Q: A proline in a loop of ferrous iron transport protein A lies beneath several side chains of a designed nanobody. How does the rest of that interface look for these sequences?

Target: MKVGENVSDGFVMELCGNRAAWQIELDGVESIDLEVVGNRIESAGYEVGIRNRLCWTFTGPCDLTLYPSGKLLVKTEDKDLAAEVAKKHVTEWAC

Starting nanobody: EVQLVESGGGVVQPGGSLRLSCVASRITSPPSNAAWYRQTPGNQRDWLATIFGPGSQFYADSVKGRFTVSRDNAKNTVYLQMNSLRPEDTALYYCRDYTNDYWGQGTLVTVSS

Modelled complex:
């Protein structure tokens, strides 16, 4: 799956303007439980940085930021890596 | 100093298999520190696979089901098992240490009939 495509498996992925980062927005999701979803991301192998009501941040092969809406910011220059992270988020972390 | 050395590349016919190895001196960090990329002339390196410390694995769609990344912590070695090879898999293959952002010099894989 290539970066910049429309919704595939329940998400939209858009390049952020000034950095190699991708904003992942979940289709049909208004909010998530930050603790539940954040713990799943940590269990996948990411290290948690900031952890509060506004967002959780993660470091790993790419840096992530998780918001209460379920939005995920993925910091990578590699479009295919960002797409795979997005698929995991939809199918394993946010659901 | 950390040195990453890839090996196992060579010439193989379509449908064949190869196993690449990446050995890292002084690497002691198993989480999220290994990935495989490949590069053809005139193009940027393409991400193929990542293995995380807990053992989770991500794969690019182009190799999913054909390539498997694995790790042997006792030998500080990361492997890329490549099956069902196709001519488009011909490339220079690189191992990357995500923690320190180190790359090896690459090992050449040629898939040709």
């Amino acid at each position: 799956m290539k970066v910049g495509e429309n919704v595939s498996d329940g998400f939209v992925m858009e390049l952020c303007g000034n950095r190699a980062a991708w904003q992942i927005e979940l289709d049909g999701v208004e909010s998530i439980d930050l603790e539940v979803v954040g713990n799943r991301i940590e269990s996948a192998g990411y290290e948690v940085g900031i952890r509060n009501r506004l967002c959780w941040t993660f470091t790993g092969p790419c840096d992530l930021t998780l918001y209460p809406s379920g939005k995920l910011l993925v910091k990578t220059e590699d479009k295919d890596l960002a797409a795979e992270v997005a698929k995991k988020h939809v199918t394993e972390w946010a659901c | 100093e950390v040195q990453l050395v890839e090996s196992g590349g060579g010439v193989v016919q379509p449908g064949g298999s190869l196993r690449l190895s990446c050995v890292a001196s002084r690497i002691t960090s198993p989480p999220s520190n290994a990935a495989w990329y490949r590069q053809t002339p005139g193009n940027q390196r393409d991400w193929l696979a990542t293995i995380f410390g807990p053992g989770s694995q991500f794969y690019a769609d182009s190799v999913k089901g054909r390539f498997t990344v694995s790790r042997d912590n006792a030998k500080n070695t990361v492997y890329l098992q490549m099956n069902s090879l196709r001519p488009e898999d011909t490339a220079l293959y690189y191992c990357r240490d995500y923690t320190n952002d180190y790359w090896g010099q690459g090992t050449l894989v040629t898939v040709s009939s």

A: Every structure and binding outcome here comes from a prediction model, not an experiment. Numbering runs sequentially along each chain, without an antibody scheme. The proline is target P61, touched by the nanobody's T50, F52 and Y98. Nearby, the nanobody's W47 and F58 lie against a target helix, where its D61 and K64 form salt bridges with target K87 and E84, respectively. Each mutant is built from the best design so far and compared with it.

Q: What does T to I at position 50 do?

A: The mutant is a much poorer predicted binder. T50, in CDR2, rests against target P61, whereas the mutant has no reliable placement on the target. Isoleucine is branched like threonine but larger and without a hydroxyl, so size or polarity may matter here.

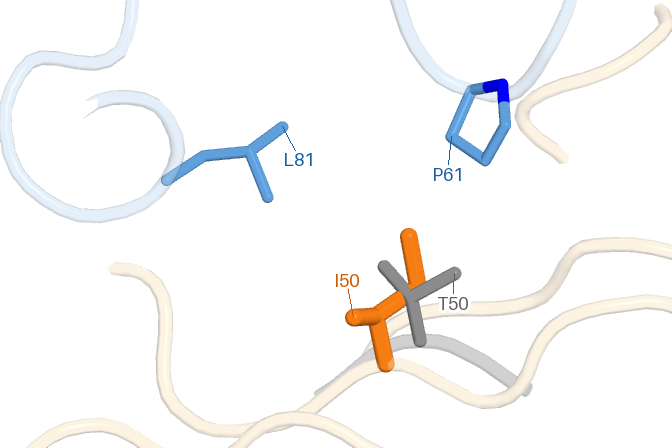
T to I at position 50 near target P61 and L81, with the old side chain gray, the new one orange and target residues blue. In every panel, a dashed line is a polar contact in that particular model; the text follows the consensus of the predictions, so the two can differ.

Q: And P to M at position 54, also in CDR2?

A: It underperforms in silico by a wide margin. P54 touches target G45, and with methionine the binding arrangement becomes uncertain. A long, flexible, greasy side chain may be a poor match for this stretch of target backbone.

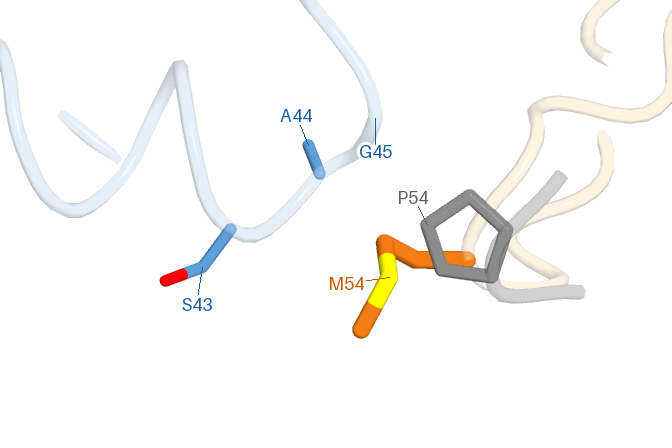
P to M at position 54, beside target S43, A44 and G45.

Q: How about F to A at position 52?

A: This is a far poorer predicted binder, with no dependable docked structure. The CDR2 ring of F52 spans target G45, Y46 and P61. Alanine's methyl group presumably leaves most of that surface uncovered.

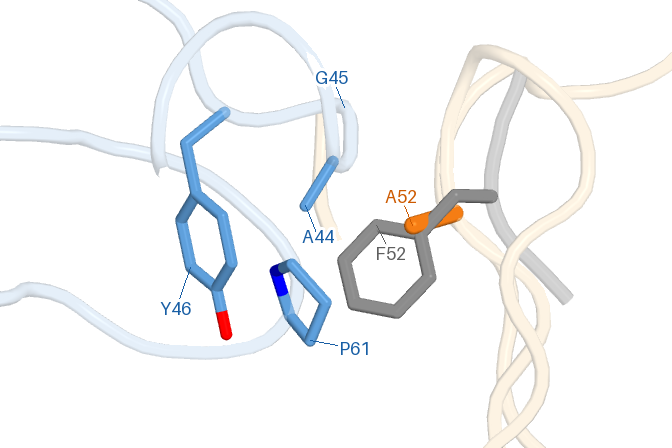
F to A at position 52, with target A44, G45, Y46 and P61.

Q: What comes of S to R at position 32, in CDR1?

A: The mutant underperforms in silico. S32 has no lasting contact with the target, and the arginine version cannot be placed with confidence, so the contacts offer no explanation.

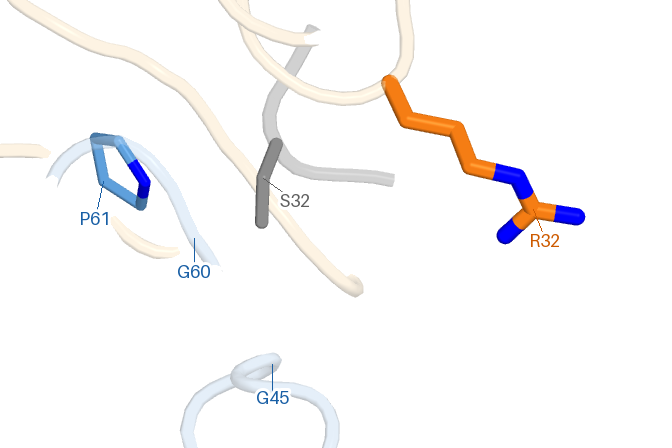
S to R at position 32, near target G45, G60 and P61.

Q: Suppose S to F at position 32, T to R at position 50 and S to I at position 56 come together?

A: They give a much poorer predicted binder whose position on the target is unresolved. The edits replace T50 against target P61 and remove the CDR2 hydroxyl of S56, a residue that hydrogen-bonds to the backbone of target A44. Isoleucine's side chain cannot make such a bond, but no single edit can be blamed.

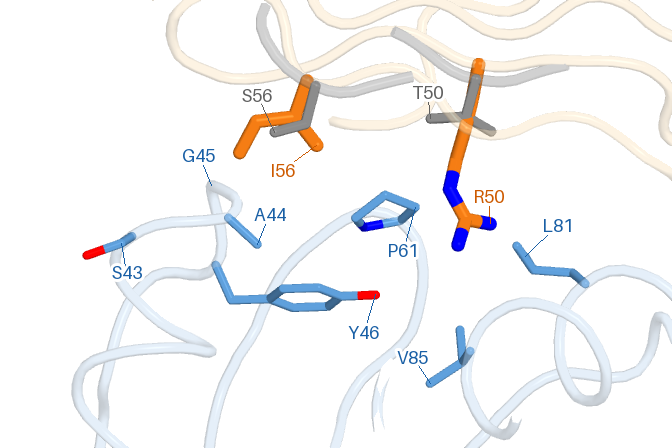
T to R at position 50 and S to I at position 56, overlaid on the earlier pose near target A44, Y46 and P61.

Q: What about F to G at position 52, S to N at position 56 and F to L at position 58?

A: This mutant underperforms heavily in silico and finds no trustworthy fit. It gives up both CDR2 rings, including F58, which lies against target E84, V85, K88 and W93. Given the alanine result, emptying position 52 could be enough, though the edits are not separated.

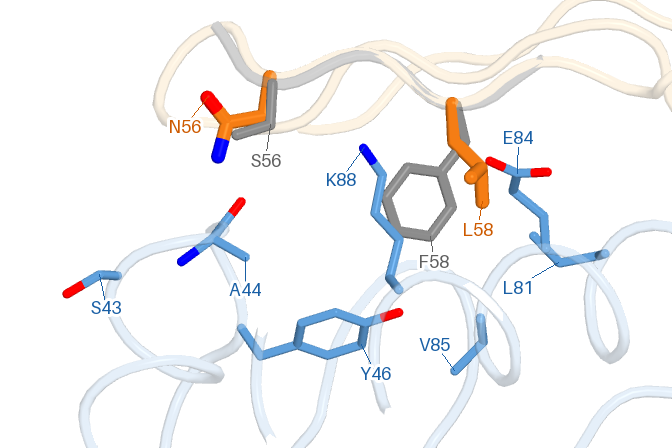
F to L at position 58 and S to N at position 56, overlaid on the earlier pose near target A44, E84, V85 and K88.

Q: And S to N at position 32 alone?

A: It is a far poorer predicted binder, again without a settled placement. There is no steady serine contact to lose. One guess is that the small residue helps shape CDR1.

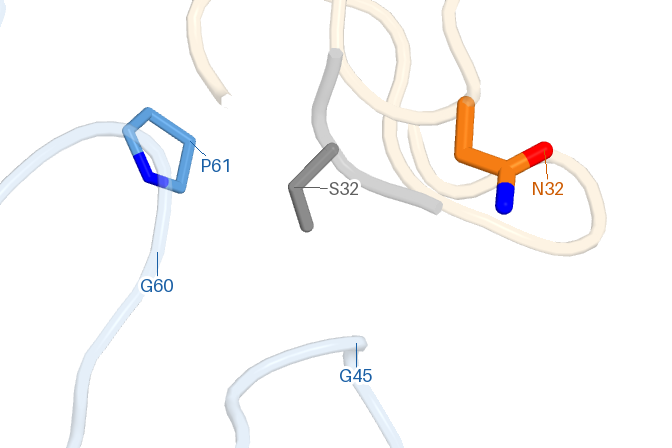
S to N at position 32, overlaid on the earlier pose near target G45, G60 and P61.

Q: How do P to L at position 54, F to L at position 58 and Y to W at position 98 fare?

A: Together they underperform sharply in silico. The original residues touch target G45, the helix and P61, respectively, the last from CDR3. With all of those sites altered and no credible complex to inspect, the cause stays open.

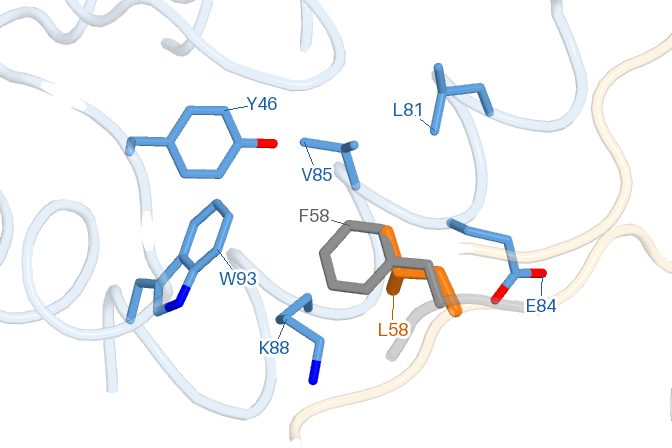
F to L at position 58, with target Y46, L81, E84, V85, K88 and W93.

Q: What happens with P to I at position 54?

A: The result is a much poorer predicted binder. Proline's contact with target G45 gives way to an uncertain arrangement. As with methionine, a bulkier hydrophobic group seems ill suited here.

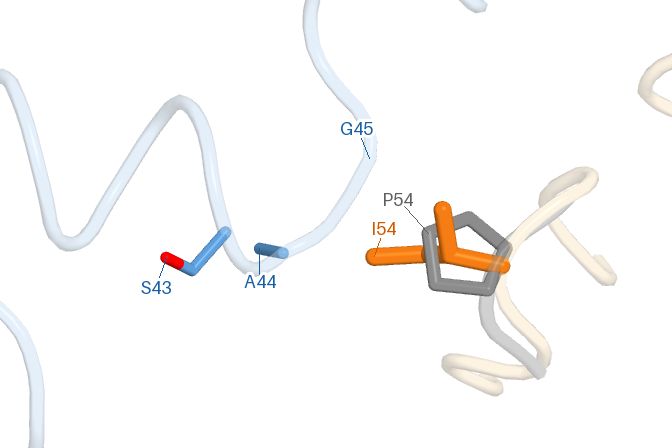
P to I at position 54, overlaid on the earlier pose beside target S43, A44 and G45.

Q: And F to Q at position 52?

A: It underperforms in silico by a long way, with no clear docking. Glutamine is longer than alanine, but a flexible polar amide probably cannot replace a flat ring over target G45, Y46 and P61.

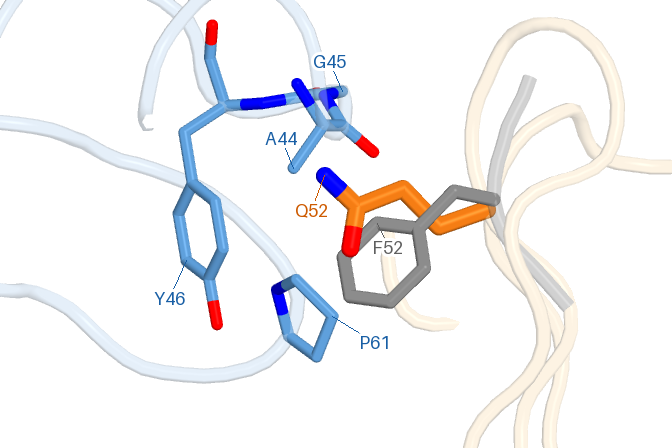
F to Q at position 52, overlaid on the earlier pose with target A44, G45, Y46 and P61.

Q: What does N to W at position 33, in CDR1, do?

A: The mutant is a far better predicted binder and becomes the best design so far. N33 makes no steady contact, while W33 lies across target T59, G60 and P61. Glycine leaves its backbone exposed and proline offers a nonpolar ring, which probably suits a broad indole.

Other contacts shift too. The nanobody's framework Y37 now touches and hydrogen-bonds to target D78, while its W47 loses a backbone hydrogen bond to that residue. Nanobody F58 trades target W93 for L81, and nanobody P54 leaves target G45.

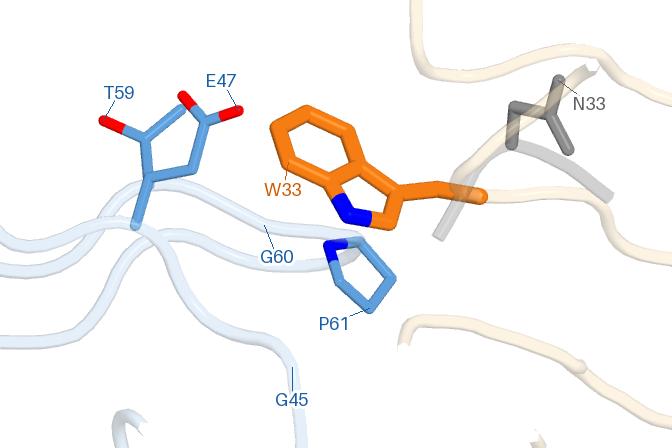
N to W at position 33, with target G45, E47, T59, G60 and P61.

Q: With W33 in place, what about T to K at position 99?

A: It outperforms the best design so far in silico and takes its place. T99, in CDR3, has no stable contact, but K99 forms a salt bridge with target E47. Lysine's reach and positive charge plausibly explain the gain. Nanobody W33 also picks up a hydrogen bond to the backbone of target G45.

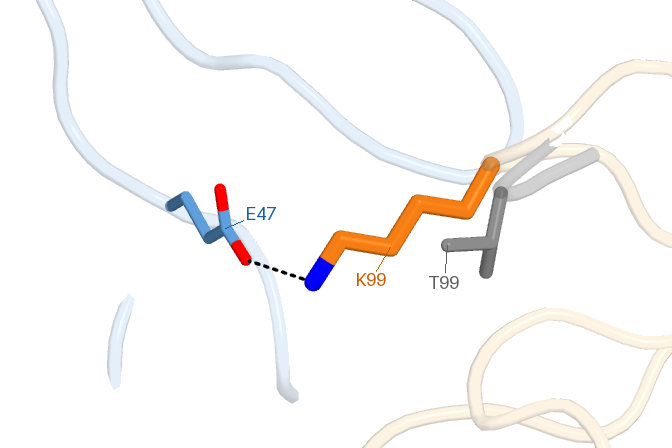
T to K at position 99, with target E47.

Q: How about W to S at position 33, F to L at position 52 and F to I at position 58?

A: That is a much poorer predicted binder. S33 and L52 each touch only target P61, and the hydrogen bond from position 33 to target G45 is gone. I58 keeps target E84 and K88 but loses L81 and V85. The nanobody's Y37 and S56 lose their hydrogen bonds as well. New contacts from its P54 to target G45 and its Y98 to target G60 apparently cannot offset the combined loss.

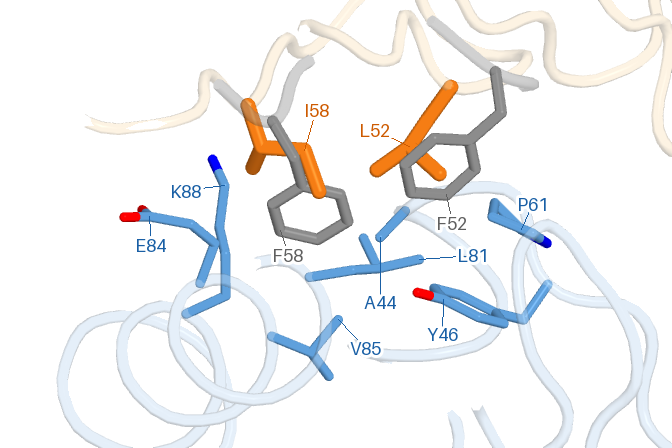
F to I at position 58 and F to L at position 52, with target Y46, P61, E84 and K88.

Q: And F to T at position 52, G to H at position 53 and F to V at position 58?

A: The mutant underperforms severely in silico and has no reliable placement. Both rings shrink, while histidine adds bulk where G53 only grazes target A44 and G45. Lost coverage or crowding could each contribute.

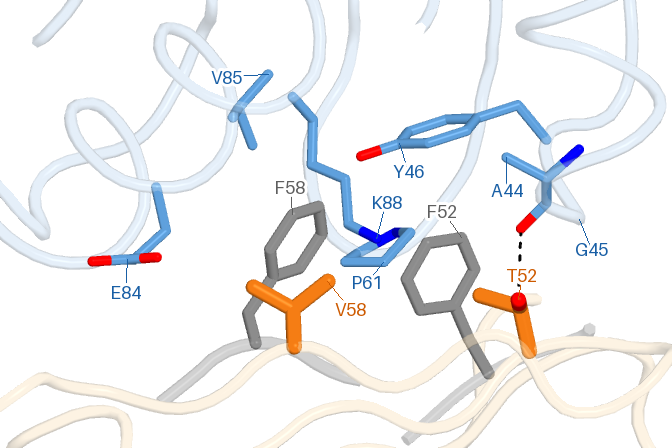
F to T at position 52 and F to V at position 58, with target G45, Y46, P61, V85 and K88.

Q: What about P to N at position 54, S to N at position 56 and F to L at position 58?

A: This is a better predicted binder, and all three edits carry forward. P54, which in the best design so far rests against target A44, becomes an asparagine that hydrogen-bonds to the backbone of target S43 and A44. N56 preserves the bond to target A44. L58 touches only target K88, and nanobody F52 loses a contact with target A44.

An amide can pair with backbone as methionine and isoleucine side chains cannot, making N54 a plausible contributor, though no mutant isolates it. N56 and L58 also appear in earlier, poorer mutants, so their company seems to matter.

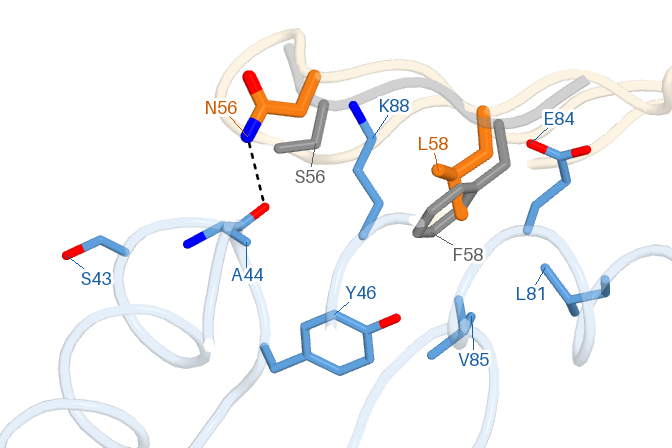
F to L at position 58 and S to N at position 56, with target S43, A44, E84, V85 and K88.

Q: What follows from P to G at position 30, S to Y at position 32 and F to L at position 52?

A: The combination underperforms greatly in silico. Neither CDR1 position holds a steady contact before or after. L52 keeps target P61 but loses G45 and Y46. That fits a need for the ring, although a change in CDR1's shape could also be responsible.

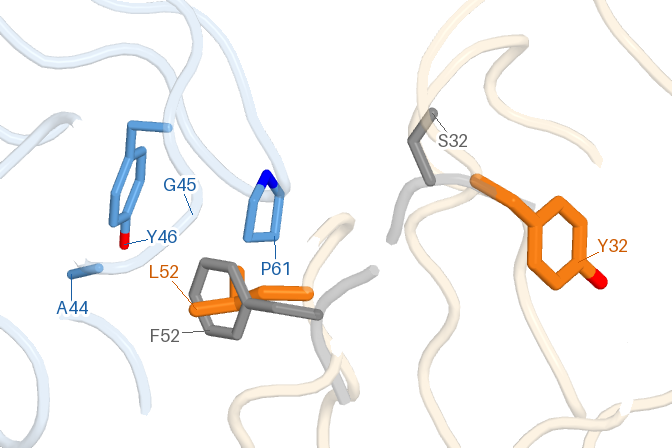
F to L at position 52 and S to Y at position 32, with target A44, G45, Y46 and P61.

Q: And Q to T at position 57?

A: It is a comparable predicted binder, so the edit is not kept. Q57, in CDR2, has no persistent contact, and T57 merely brushes target K88, which suggests a peripheral position.

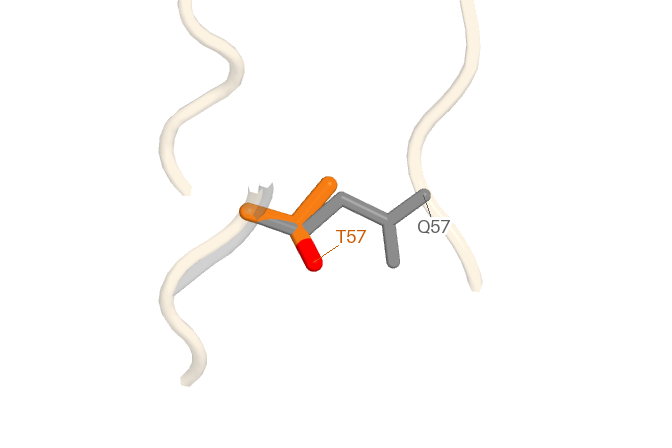
Q to T at position 57, with no target residue close enough to be drawn.

Q: Which design comes out best overall?

A: The one carrying W33, N54, N56, L58 and K99. It is a far better predicted binder than the start, and its interface is modelled with confidence.

Final nanobody: EVQLVESGGGVVQPGGSLRLSCVASRITSPPSWAAWYRQTPGNQRDWLATIFGNGNQLYADSVKGRFTVSRDNAKNTVYLQMNSLRPEDTALYYCRDYKNDYWGQGTLVTVSS

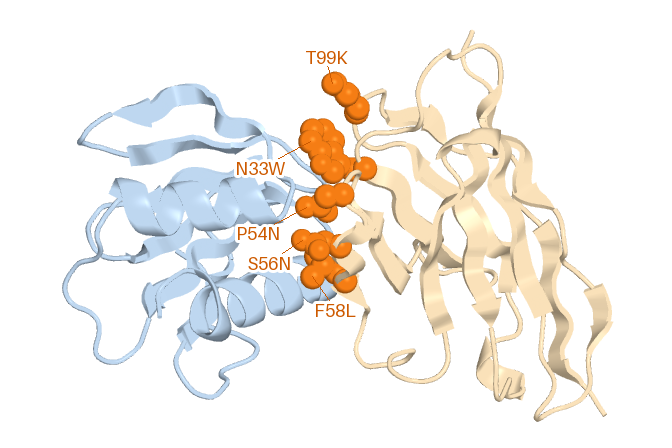
The final complex, with the target pale blue, the nanobody pale orange and side chains that differ from the start as orange spheres.

Q: What does this target want from a binder?

A: The predictions favor aromatic cover around target G45, Y46, G60 and P61, supplied by nanobody W33, F52 and Y98, with a small T50 alongside. They favor a positive side chain at position 99 for target E47. The best design also offers hydrogen-bonding side chains at positions 54 and 56 to the backbone of target S43 and A44.

Framework Y37 and W47 meet target D78 and the neighboring helix, while nanobody D61 and K64 supply salt bridges, though edits to these are untested. Position 58 can manage with leucine, at least alongside the new asparagines.

The predictions argue against removing the ring at position 52, putting bulky hydrophobic residues at 54, or enlarging T50 or S32, even though S32 makes no steady contact with the target.